Nanobody substitutions against a Phycisphaerae amino acid-binding protein

The target was an amino acid-binding protein from Phycisphaerae, possibly a single domain of it: MKVDVSRVDVWVASIEDRPGGMAEKLDVLAQADVDLEFIIARRSSSSPGTAVVFVTPIKGARQARAARKVGFEKTKSLRAIRVATGNKPGYGAELTKKLGGAGINLRGFSGASISNRAVFYVGFDSNEDAGKAIRLLK

The starting binder was a nanobody (VHH) of 118 residues: EVQLVESGGGLVQPGGSLRLSCTASGMDDGFYIFGWYRQAPGNQRELAATIWSSGTKKYADSVKGRFTISRDKNTVYLQMNSLKPEDTAVYYCHLHEADFFEDSDDYWGQGTQVTVSS

Backbone model:
């Protein structure tokens, strides 16, 4: 299976858990011509009224400045990879079987497809496992 | 493994001041949010103050204007001024670790007693 595999730079911010809280930050990114591929936002169970949003990608100094202006910071964790491929039935199963067959456990797995393309964001327990996964999948 | 060590609690008269500190160890390169919670006898644990990575600070209404949270790297402080008897509680340092793939992890200190009594 031929795929585009890379480490992923993800940006993170805290947001208010209220109507419009996330939209305010995403609008600033959009006005800086950020073309996001992936967004995950989660309510913080221990910090009432707070959620955390992760976005990718932020490209170049102009977009980075805009992101920082609204409270995003680049994550320091390198335990995640991006896998992009053509959208064919069973790619997620093939991907996870291949990783499992190599003894690599997953911390997290997200995927989406649209038209003839699919993208997966895969998390690992360690930077070493992420590196193994990249080598395995290229 | 993240560990939190609190200090600065004690007995103080009404109107007095205390400064709590909490030092985190074992933090990796993750995304972390510091906070102080408190629990008075017979009550549920409640947020007193939190500081986001952006520098944004949030306070419970009951302490706003009297308490100030601050952060210096892995150490978070709570400056408590104009203390009242109703501020009597065990104060817990709290660290919230956000992760891209899973729900957040929470770490708590063992707590430090603050008693405001004449």
């Amino acid at each position: 299976m031929k795929v585009d595999v890379s480490r992923v730079d993800v940006w993170v911010a805290s947001i208010e858990d209220r109507p419009g809280g996330m939209a305010e930050k995403l609008d600033v990114l959009a006005q800086a011509d950020v073309d996001l591929e992936f967004i995950i936002a989660r309510r913080s169970s221990s910090s009432p009224g707070t959620a955390v949003v992760f976005v990718t990608p932020i490209k170049g100094a102009r977009q980075a400045r805009a992101a920082r202006k609204v409270g995003f910071e680049k994550t320091k964790s390198l335990r995640a990879i991006r896998v992009a491929t053509g959208n064919k039935p069973g790619y997620g199963a093939e991907l996870t079987k291949k990783l499992g067959g190599a003894g690599i456990n997953l911390r997290g797995f997200s995927g989406a497809s649209i038209s003839n393309r699919a993208v997966f964001y895969v998390g690992f327990d360690s930077n070493e496992d992420a590196g193994k996964a990249i080598r395995l999948l290229k | 493994e993240v560990q939190l060590v609190e200090s600065g609690g004690g007995l103080v008269q009404p109107g007095g001041s205390l400064r709590l500190s909490c030092t985190a160890s074992g933090m990796d390169d993750g995304f972390y949010i510091f906070g102080w919670y408190r629990q008075a006898p017979g009550n549920q644990r409640e947020l007193a103050a939190t500081i986001w990575s952006s520098g944004t600070k949030k306070y419970a209404d009951s302490v706003k204007g009297r308490f100030t949270i601050s952060r210096d790297k892995n150490t978070v402080y709570l400056q408590m001024n104009s203390l009242k008897p109703e501020d009597t509680a065990v104060y817990y340092c709290h660290l919230h670790e956000a992760d891209f793939f899973e729900d957040s992890d929470d770490y708590w200190g063992q707590g430090t007693q603050v008693t405001v009594s004449s």

The site lay across several target strands and their neighbouring loops. The target offered nonpolar side chains at V10, V12, F38, I40, V52 and F54, along with Y121, and polar or charged ones at S14, E16, R42, S44, S46, E73, K76, R79 and R107. In the starting design, the binder's CDR1 lay against target V12, E73, K76 and R79, and CDR2 covered the stretch from target S14 to E16. CDR3 reached from the serine-rich target loop around S46, past R42, to the surface around F54 and Y121.

Residues are numbered sequentially along each chain, without an antibody numbering scheme, and every substitution was made in the binder. All structures and outcomes described here were computed from models of the interface, and none was measured. Each candidate was built on, and compared with, the best design up to that point, called the working design.

The pair A98R and F100L, both in CDR3, gave a poorer predicted binder. Binder A98 had rested against target V52, while binder F100 had touched target V10, F38, I40, F54 and Y121 and made a backbone hydrogen bond to target R42. The candidate could not be placed reliably on the target, so its new contacts were unknown. A long, charged arginine seemed an awkward match for a nonpolar spot, but the effect could not be assigned to either substitution alone. Neither was kept.

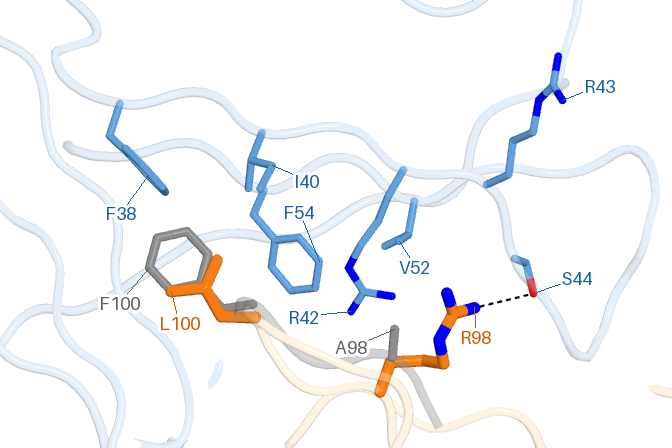
A98R and F100L near target F38, I40, R42, V52 and F54, with old side chains in gray, new ones in orange and target residues in blue. Here and below, any dashes link polar atoms that lie close in one sampled model; the text goes by what most predictions agree on, which may be fewer bonds.

S54N, in CDR2, left predicted affinity about where it was. The serine had only grazed target G71, and the asparagine did the same. Exchanging one small polar residue for another at the edge of the interface apparently offered little to gain or lose, and the serine stayed.

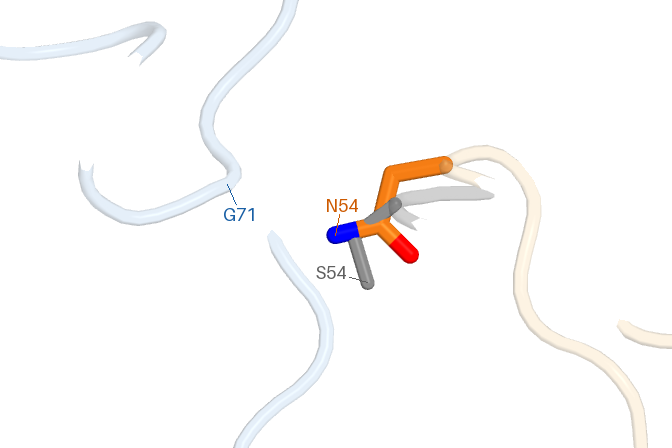
S54N beside target G71.

With F100V, the predicted effect was neutral. The valine in CDR3 still met target V10, F38 and F54 and kept the backbone hydrogen bond to target R42, although it no longer reached target I40 or Y121. This suggested that a smaller, branched hydrophobic side chain could cover enough of the patch without an aromatic ring. It brought no advantage, so the working design retained F100.

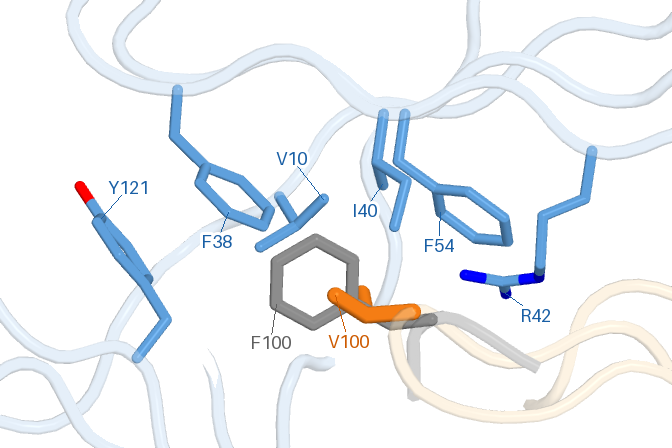
F100V among target V10, F38, I40, R42, F54 and Y121.

A98V was expected to bind about as strongly as the working design. The CDR3 side chain traded its contact with target V52 for one with target F54, and other parts of the interface shifted too. Binder W52 picked up target V12 and A13 but left I15, and the backbone of binder S54 formed a hydrogen bond to target E73. Binder F31 lost target V52, and binder K58 lost its salt bridge with target E16. These gains and losses may have cancelled, and the substitution was not adopted.

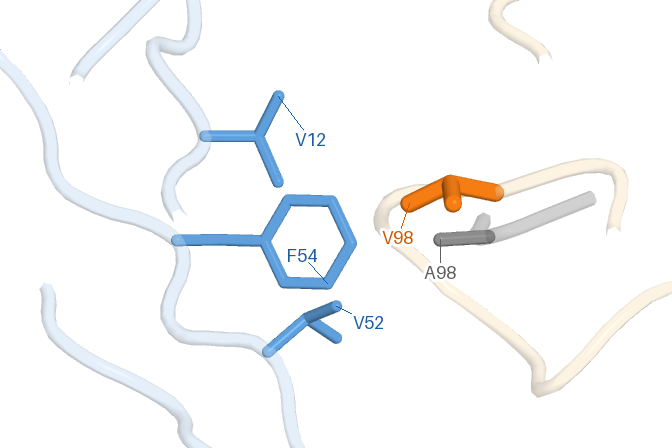
A98V with target V12, V52 and F54.

Predicted affinity rose with F31Y in CDR1. The phenylalanine had lain against target V12, A13, V52 and E73. The tyrosine preserved most of that packing and added hydrogen bonds to both the side chain and the backbone of target S14. Tyrosine is phenylalanine with a hydroxyl at the tip, and the likely explanation was that this spot had a nonpolar surface for the ring with a polar partner just beyond it. F31Y entered the working design.

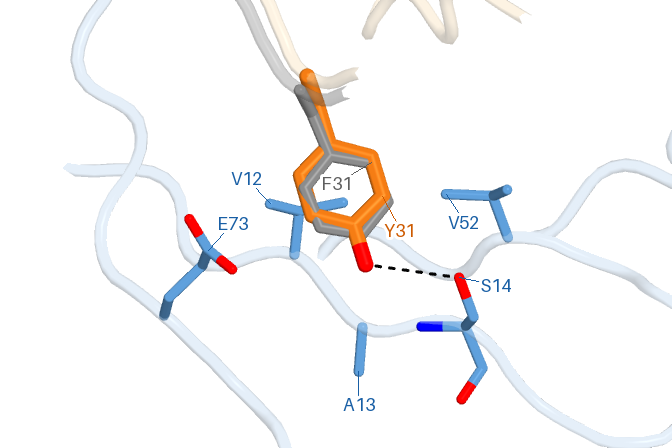
F31Y with target V12, A13, S14, V52 and E73.

H96M, in CDR3, produced a better predicted binder. The histidine had touched target S44 and formed a hydrogen bond with it, whereas the methionine kept the touch without the bond. The contacts did not explain the gain. A flexible, nonpolar side chain may have fitted the space more easily or cost less to shield from water, but that remained conjecture. H96M was carried forward alongside F31Y.

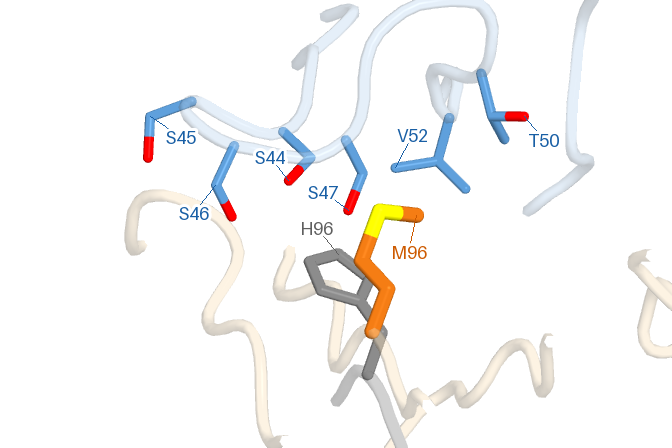
H96M near target S44, S46, S47, T50 and V52.

A98L had a negative predicted effect. In the current working design, binder A98 touched both target V52 and F54, and leucine reached the same residues. The differences appeared elsewhere: binder Y31 lost its hydrogen bonds to target S14, bonding to E73 and touching T75 instead, while binder W52 exchanged target I15 for V12. Since valine had been tolerated earlier, the longer leucine may have exceeded the room available and nudged the neighbouring loops out of position. The alanine was retained.

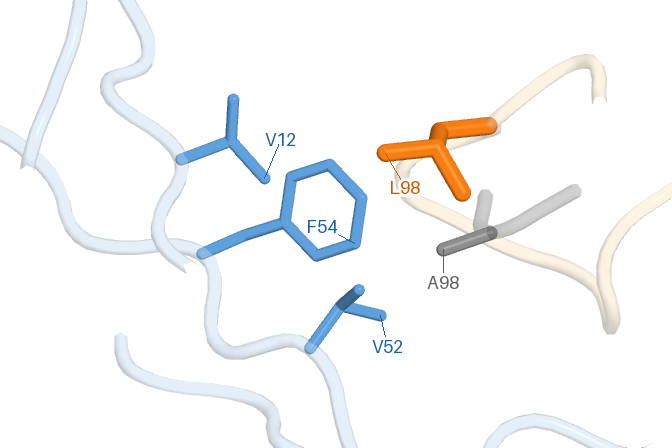
A98L with target V12, V52 and F54.

Combining D99E and F101W in CDR3 made predicted affinity fall sharply. The glutamate kept the aspartate's backbone hydrogen bond to target R42 and its salt bridge with R107, and added a salt bridge with target R79. The tryptophan, like the phenylalanine, lay against target G108, Y121, V122 and G123, but touched I40 and S110 in place of A80 and R107. Meanwhile binder F100 lost its backbone hydrogen bond to target R42, and binder W52 lost contact with target E16. Enlarging two nearby side chains may have strained the loop's fit, though this candidate could not separate their effects. The pair was discarded.

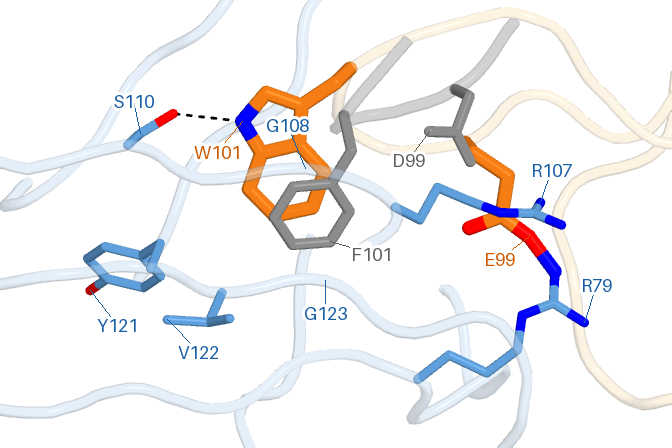
D99E and F101W with target R79, R107, G108, S110, Y121 and G123.

On its own, F101W was expected to be a weaker binder. The larger ring again gave up target A80 and R107 and reached I40, this time forming a hydrogen bond to target S110. Binder E97 also gained a salt bridge with target R79, and binder D103 a hydrogen bond to target S44. These added polar contacts did not bring a better prediction. One reading was that phenylalanine already matched the space over target G108 and G123, and that the bulkier indole had to sit less comfortably. F101 remained in place.

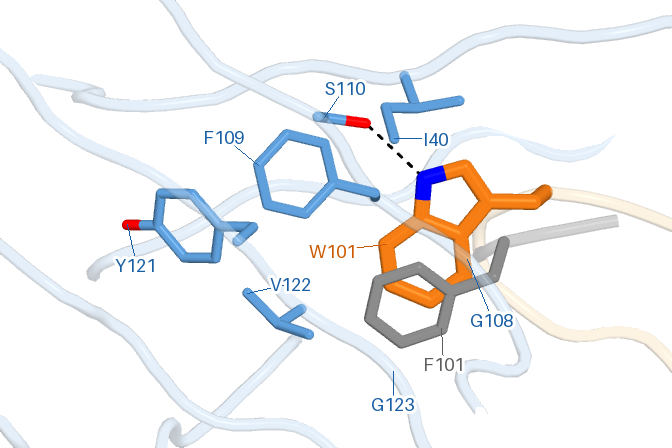
F101W with target I40, G108, S110, Y121, V122 and G123.

T56Y, in CDR2, lowered predicted affinity. The threonine had made no consistent contact with the target, and the tyrosine formed a hydrogen bond to target E16. The contacts gave no clear reason for the decline. Target E16 had been a partner of binder W52 and K58 from the start, so another bond to this water-loving carboxylate may have been worth little. The substitution was dropped.

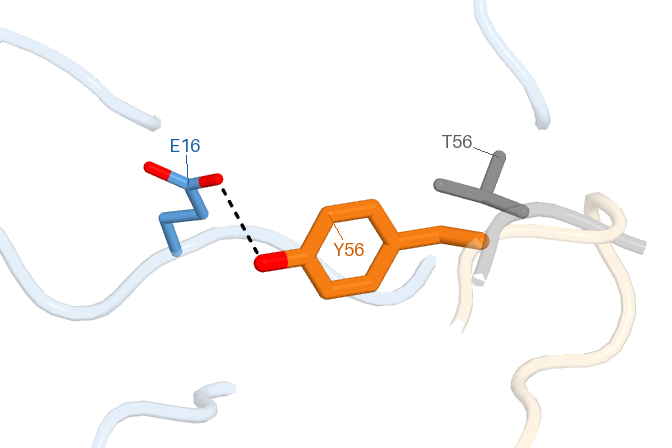
T56Y beside target E16.

D99E alone was a poorer predicted binder. The aspartate's salt bridge with target R107 and its backbone hydrogen bond to target R42 both disappeared, replaced by a salt bridge with target R79. Glutamate carries the same charge on a longer arm. Because it had also been unfavorable alongside F101W, where the original bonds survived, the lost bonds might not have been the whole story, and the shorter side chain may simply have suited the CDR3 loop better. D99 stayed, and both halves of the earlier pair had now been unfavorable individually.

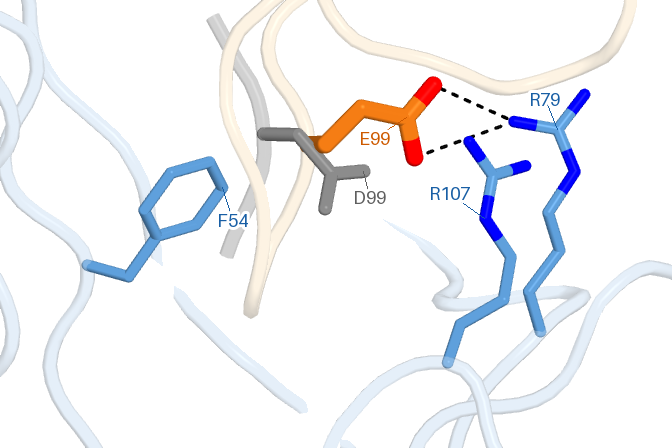
D99E with target F54, R79 and R107.

When Y31F restored the original CDR1 residue, predicted affinity fell. Without the hydroxyl, the hydrogen bonds to target S14 were gone, and the ring left target A13 and V52 to lie against V12, E73 and T75. Binder W52 moved from target I15 and E16 toward V12 and A13, binder A98 lost target V52, and the backbone of binder S54 bonded to target E73. The reversal supported the idea that the hydroxyl helped fix the binder's position on the target, and the working design kept Y31.

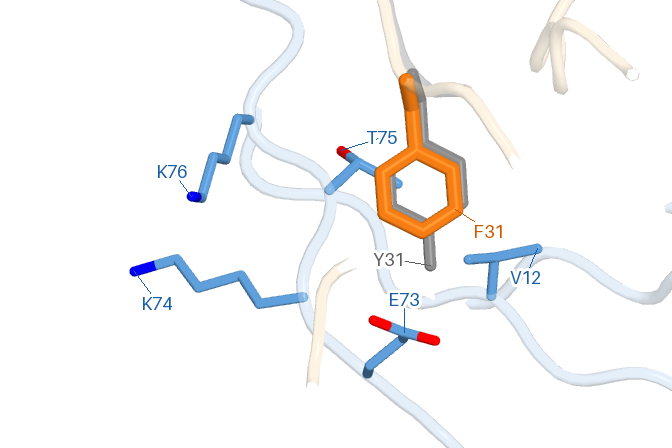
Y31F with target V12, E73 and T75, showing the old binder laid onto the new pose.

The predicted effect of Y31L in CDR1 together with A98P in CDR3 was negative. Leucine touched only target V12 and E73 and could not supply the hydrogen bonds to target S14. Proline retained the contact with target F54 but not V52. Binder W52 again left target I15 and E16, this time for V12, A13 and E73. The resemblance to Y31F made the missing hydroxyl a plausible contributor, but proline also restricts the backbone, and neither substitution was tested alone. Both were set aside.

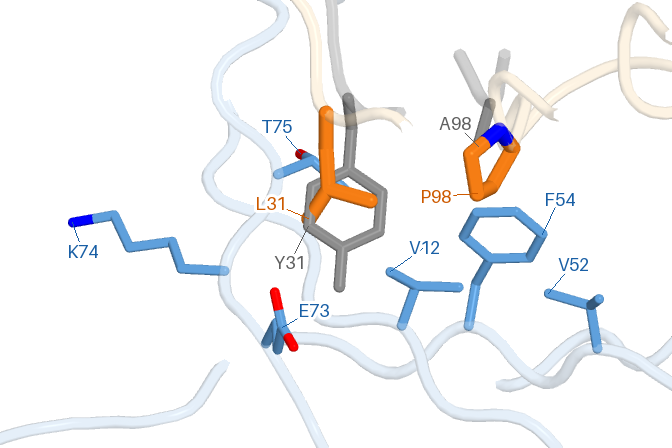
Y31L and A98P with target V12, V52, F54 and E73, showing the old binder laid onto the new pose.

S53T, in CDR2, gave a weaker expected binder. Threonine preserved the serine's hydrogen bond to target E73 and added nonpolar contact with that residue. However, binder Y31 lost its hydrogen bonds to target S14, and binder W52 lost target I15. As with A98L, a little extra bulk seemed to have disturbed useful contacts made by other residues. The serine was kept.

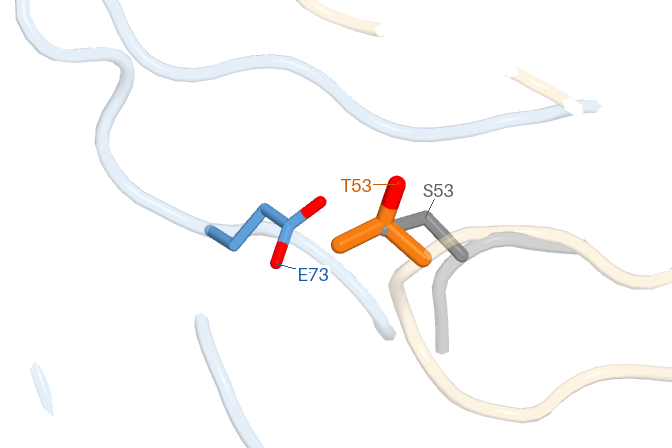
S53T beside target E73.

F101R caused a large fall in predicted affinity. The phenylalanine in CDR3 had been seated against target A80, R107, G108, Y121, V122 and G123, and with arginine there was no dependable model of the complex. Putting a positive charge into a largely nonpolar space near target R42 and R107 would be expected to cost both packing and electrostatic energy, although no contacts were available to confirm this. The substitution was rejected.

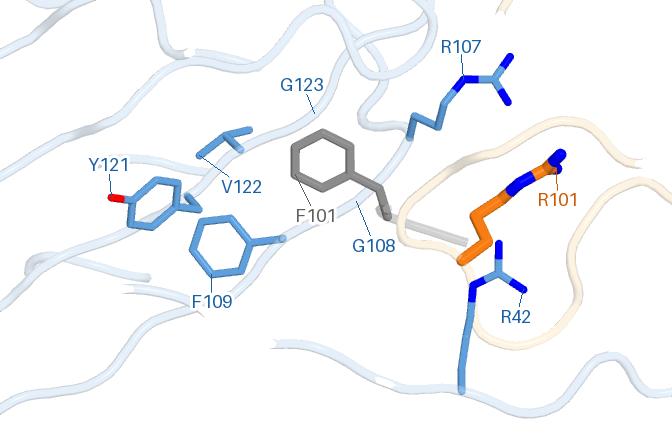
F101R near target R42, R107, G108, Y121, V122 and G123.

F100A was a much poorer predicted binder. It removed the CDR3 ring that had spanned target V10, F38, I40, F54 and Y121, and the binder's placement became too uncertain to read contacts from. Valine had been tolerated here in the starting design, so the inference was that this patch needed some hydrophobic bulk, and alanine's single methyl group was too little. The working design was unchanged.

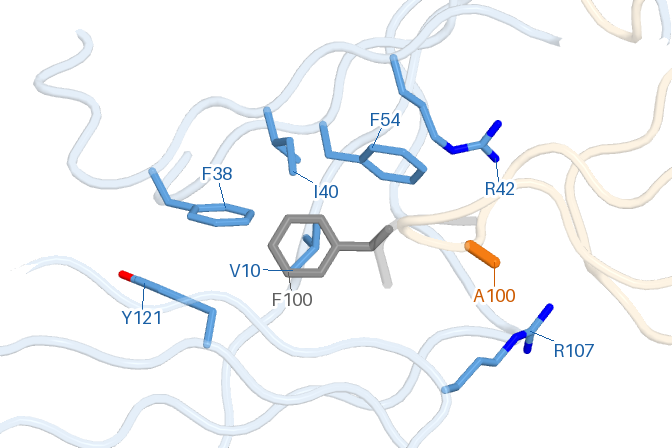
F100A near target V10, F38, I40, F54 and Y121.

With D29Q in CDR1, predicted affinity went down. Glutamine touched target K76 just as the aspartate had, while over in CDR3 binder D99 lost its backbone hydrogen bond to target R42. Removing a negative charge near target K76 and R79 may have weakened a general attraction, though D29 had shown no salt bridge and the local contacts did not settle the cause. D29 was retained.

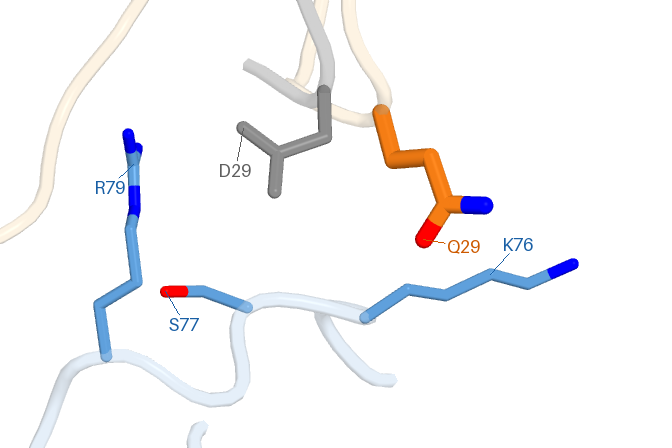
D29Q with target K76, S77 and R79.

Together, I33V in CDR1 and S104I in CDR3 raised predicted affinity. Binder I33 had only brushed target S14, T50 and V52, and the smaller valine brushed S14 alone. Binder S104 had lacked any lasting target contact, whereas isoleucine lay against target R42, R43 and S44. Binder Y37 also gained contact with target S47, and binder D99 a salt bridge with target R79. Arginine has a nonpolar stem beneath its charged tip, which could explain why isoleucine suited this surface. The new packing was the more visible change, but neither substitution was isolated, so the credit belonged to the pair. Both were carried forward.

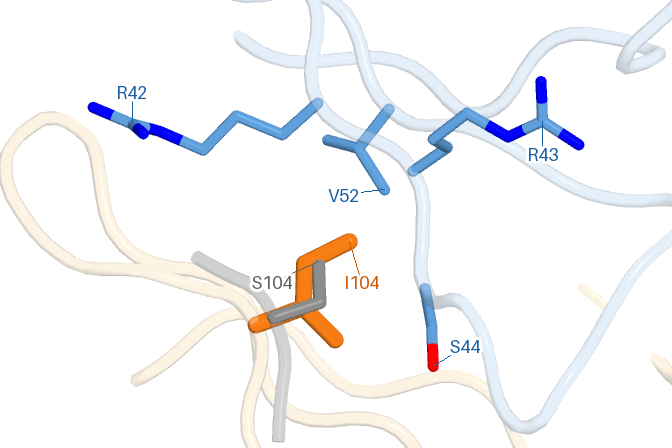
S104I with target R42, R43, S44 and V52.

The best design overall carried F31Y, I33V, H96M and S104I: EVQLVESGGGLVQPGGSLRLSCTASGMDDGYYVFGWYRQAPGNQRELAATIWSSGTKKYADSVKGRFTISRDKNTVYLQMNSLKPEDTAVYYCHLMEADFFEDIDDYWGQGTQVTVSS

It was a far better predicted binder than the starting design, although its modelled interface was only moderately confident. In that model binder D99 paired with target R79, binder E102 with target R107 and binder D103 with target R42, while binder D106 formed hydrogen bonds to target S44, S46 and S47. Binder M96 showed no steady contact, leaving its contribution unexplained.

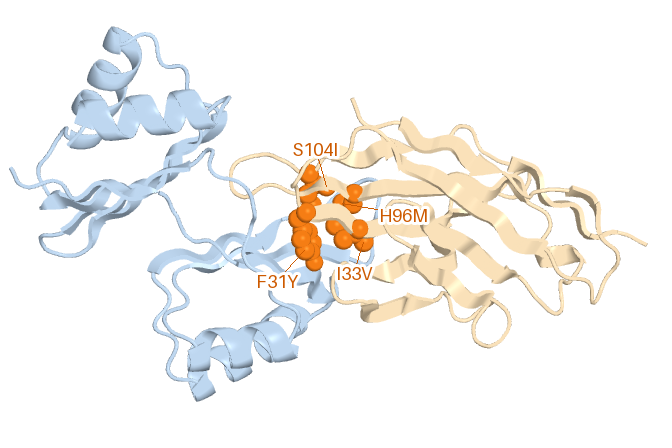
The whole final complex, with the target in pale blue, the binder in pale orange and the side chains that differ from the start as orange spheres.

Taken together, the predictions favored a hydrophobic centre at binder positions 100 and 101, surrounded by well-placed polar contacts. Position 100 needed enough nonpolar bulk to cover target V10, F38 and F54, with phenylalanine or valine serving and alanine falling short. Position 101 did best with phenylalanine over target G108 and Y121 to G123. Position 31 favored tyrosine, with its ring against target V12 and its hydroxyl at target S14. Methionine was preferred to histidine at binder position 96, and isoleucine at 104, lying along target R42 to S44, was favored in combination with valine at 33. Aspartate was preferred at binder positions 29 and 99, near the target's basic residues, and small side chains at 53 and 98. The predictions argued against arginine or tryptophan at 101, glutamate at 99, glutamine at 29, tyrosine at 56, and added bulk such as leucine at 98 or threonine at 53, which cost binder Y31 its hold on target S14.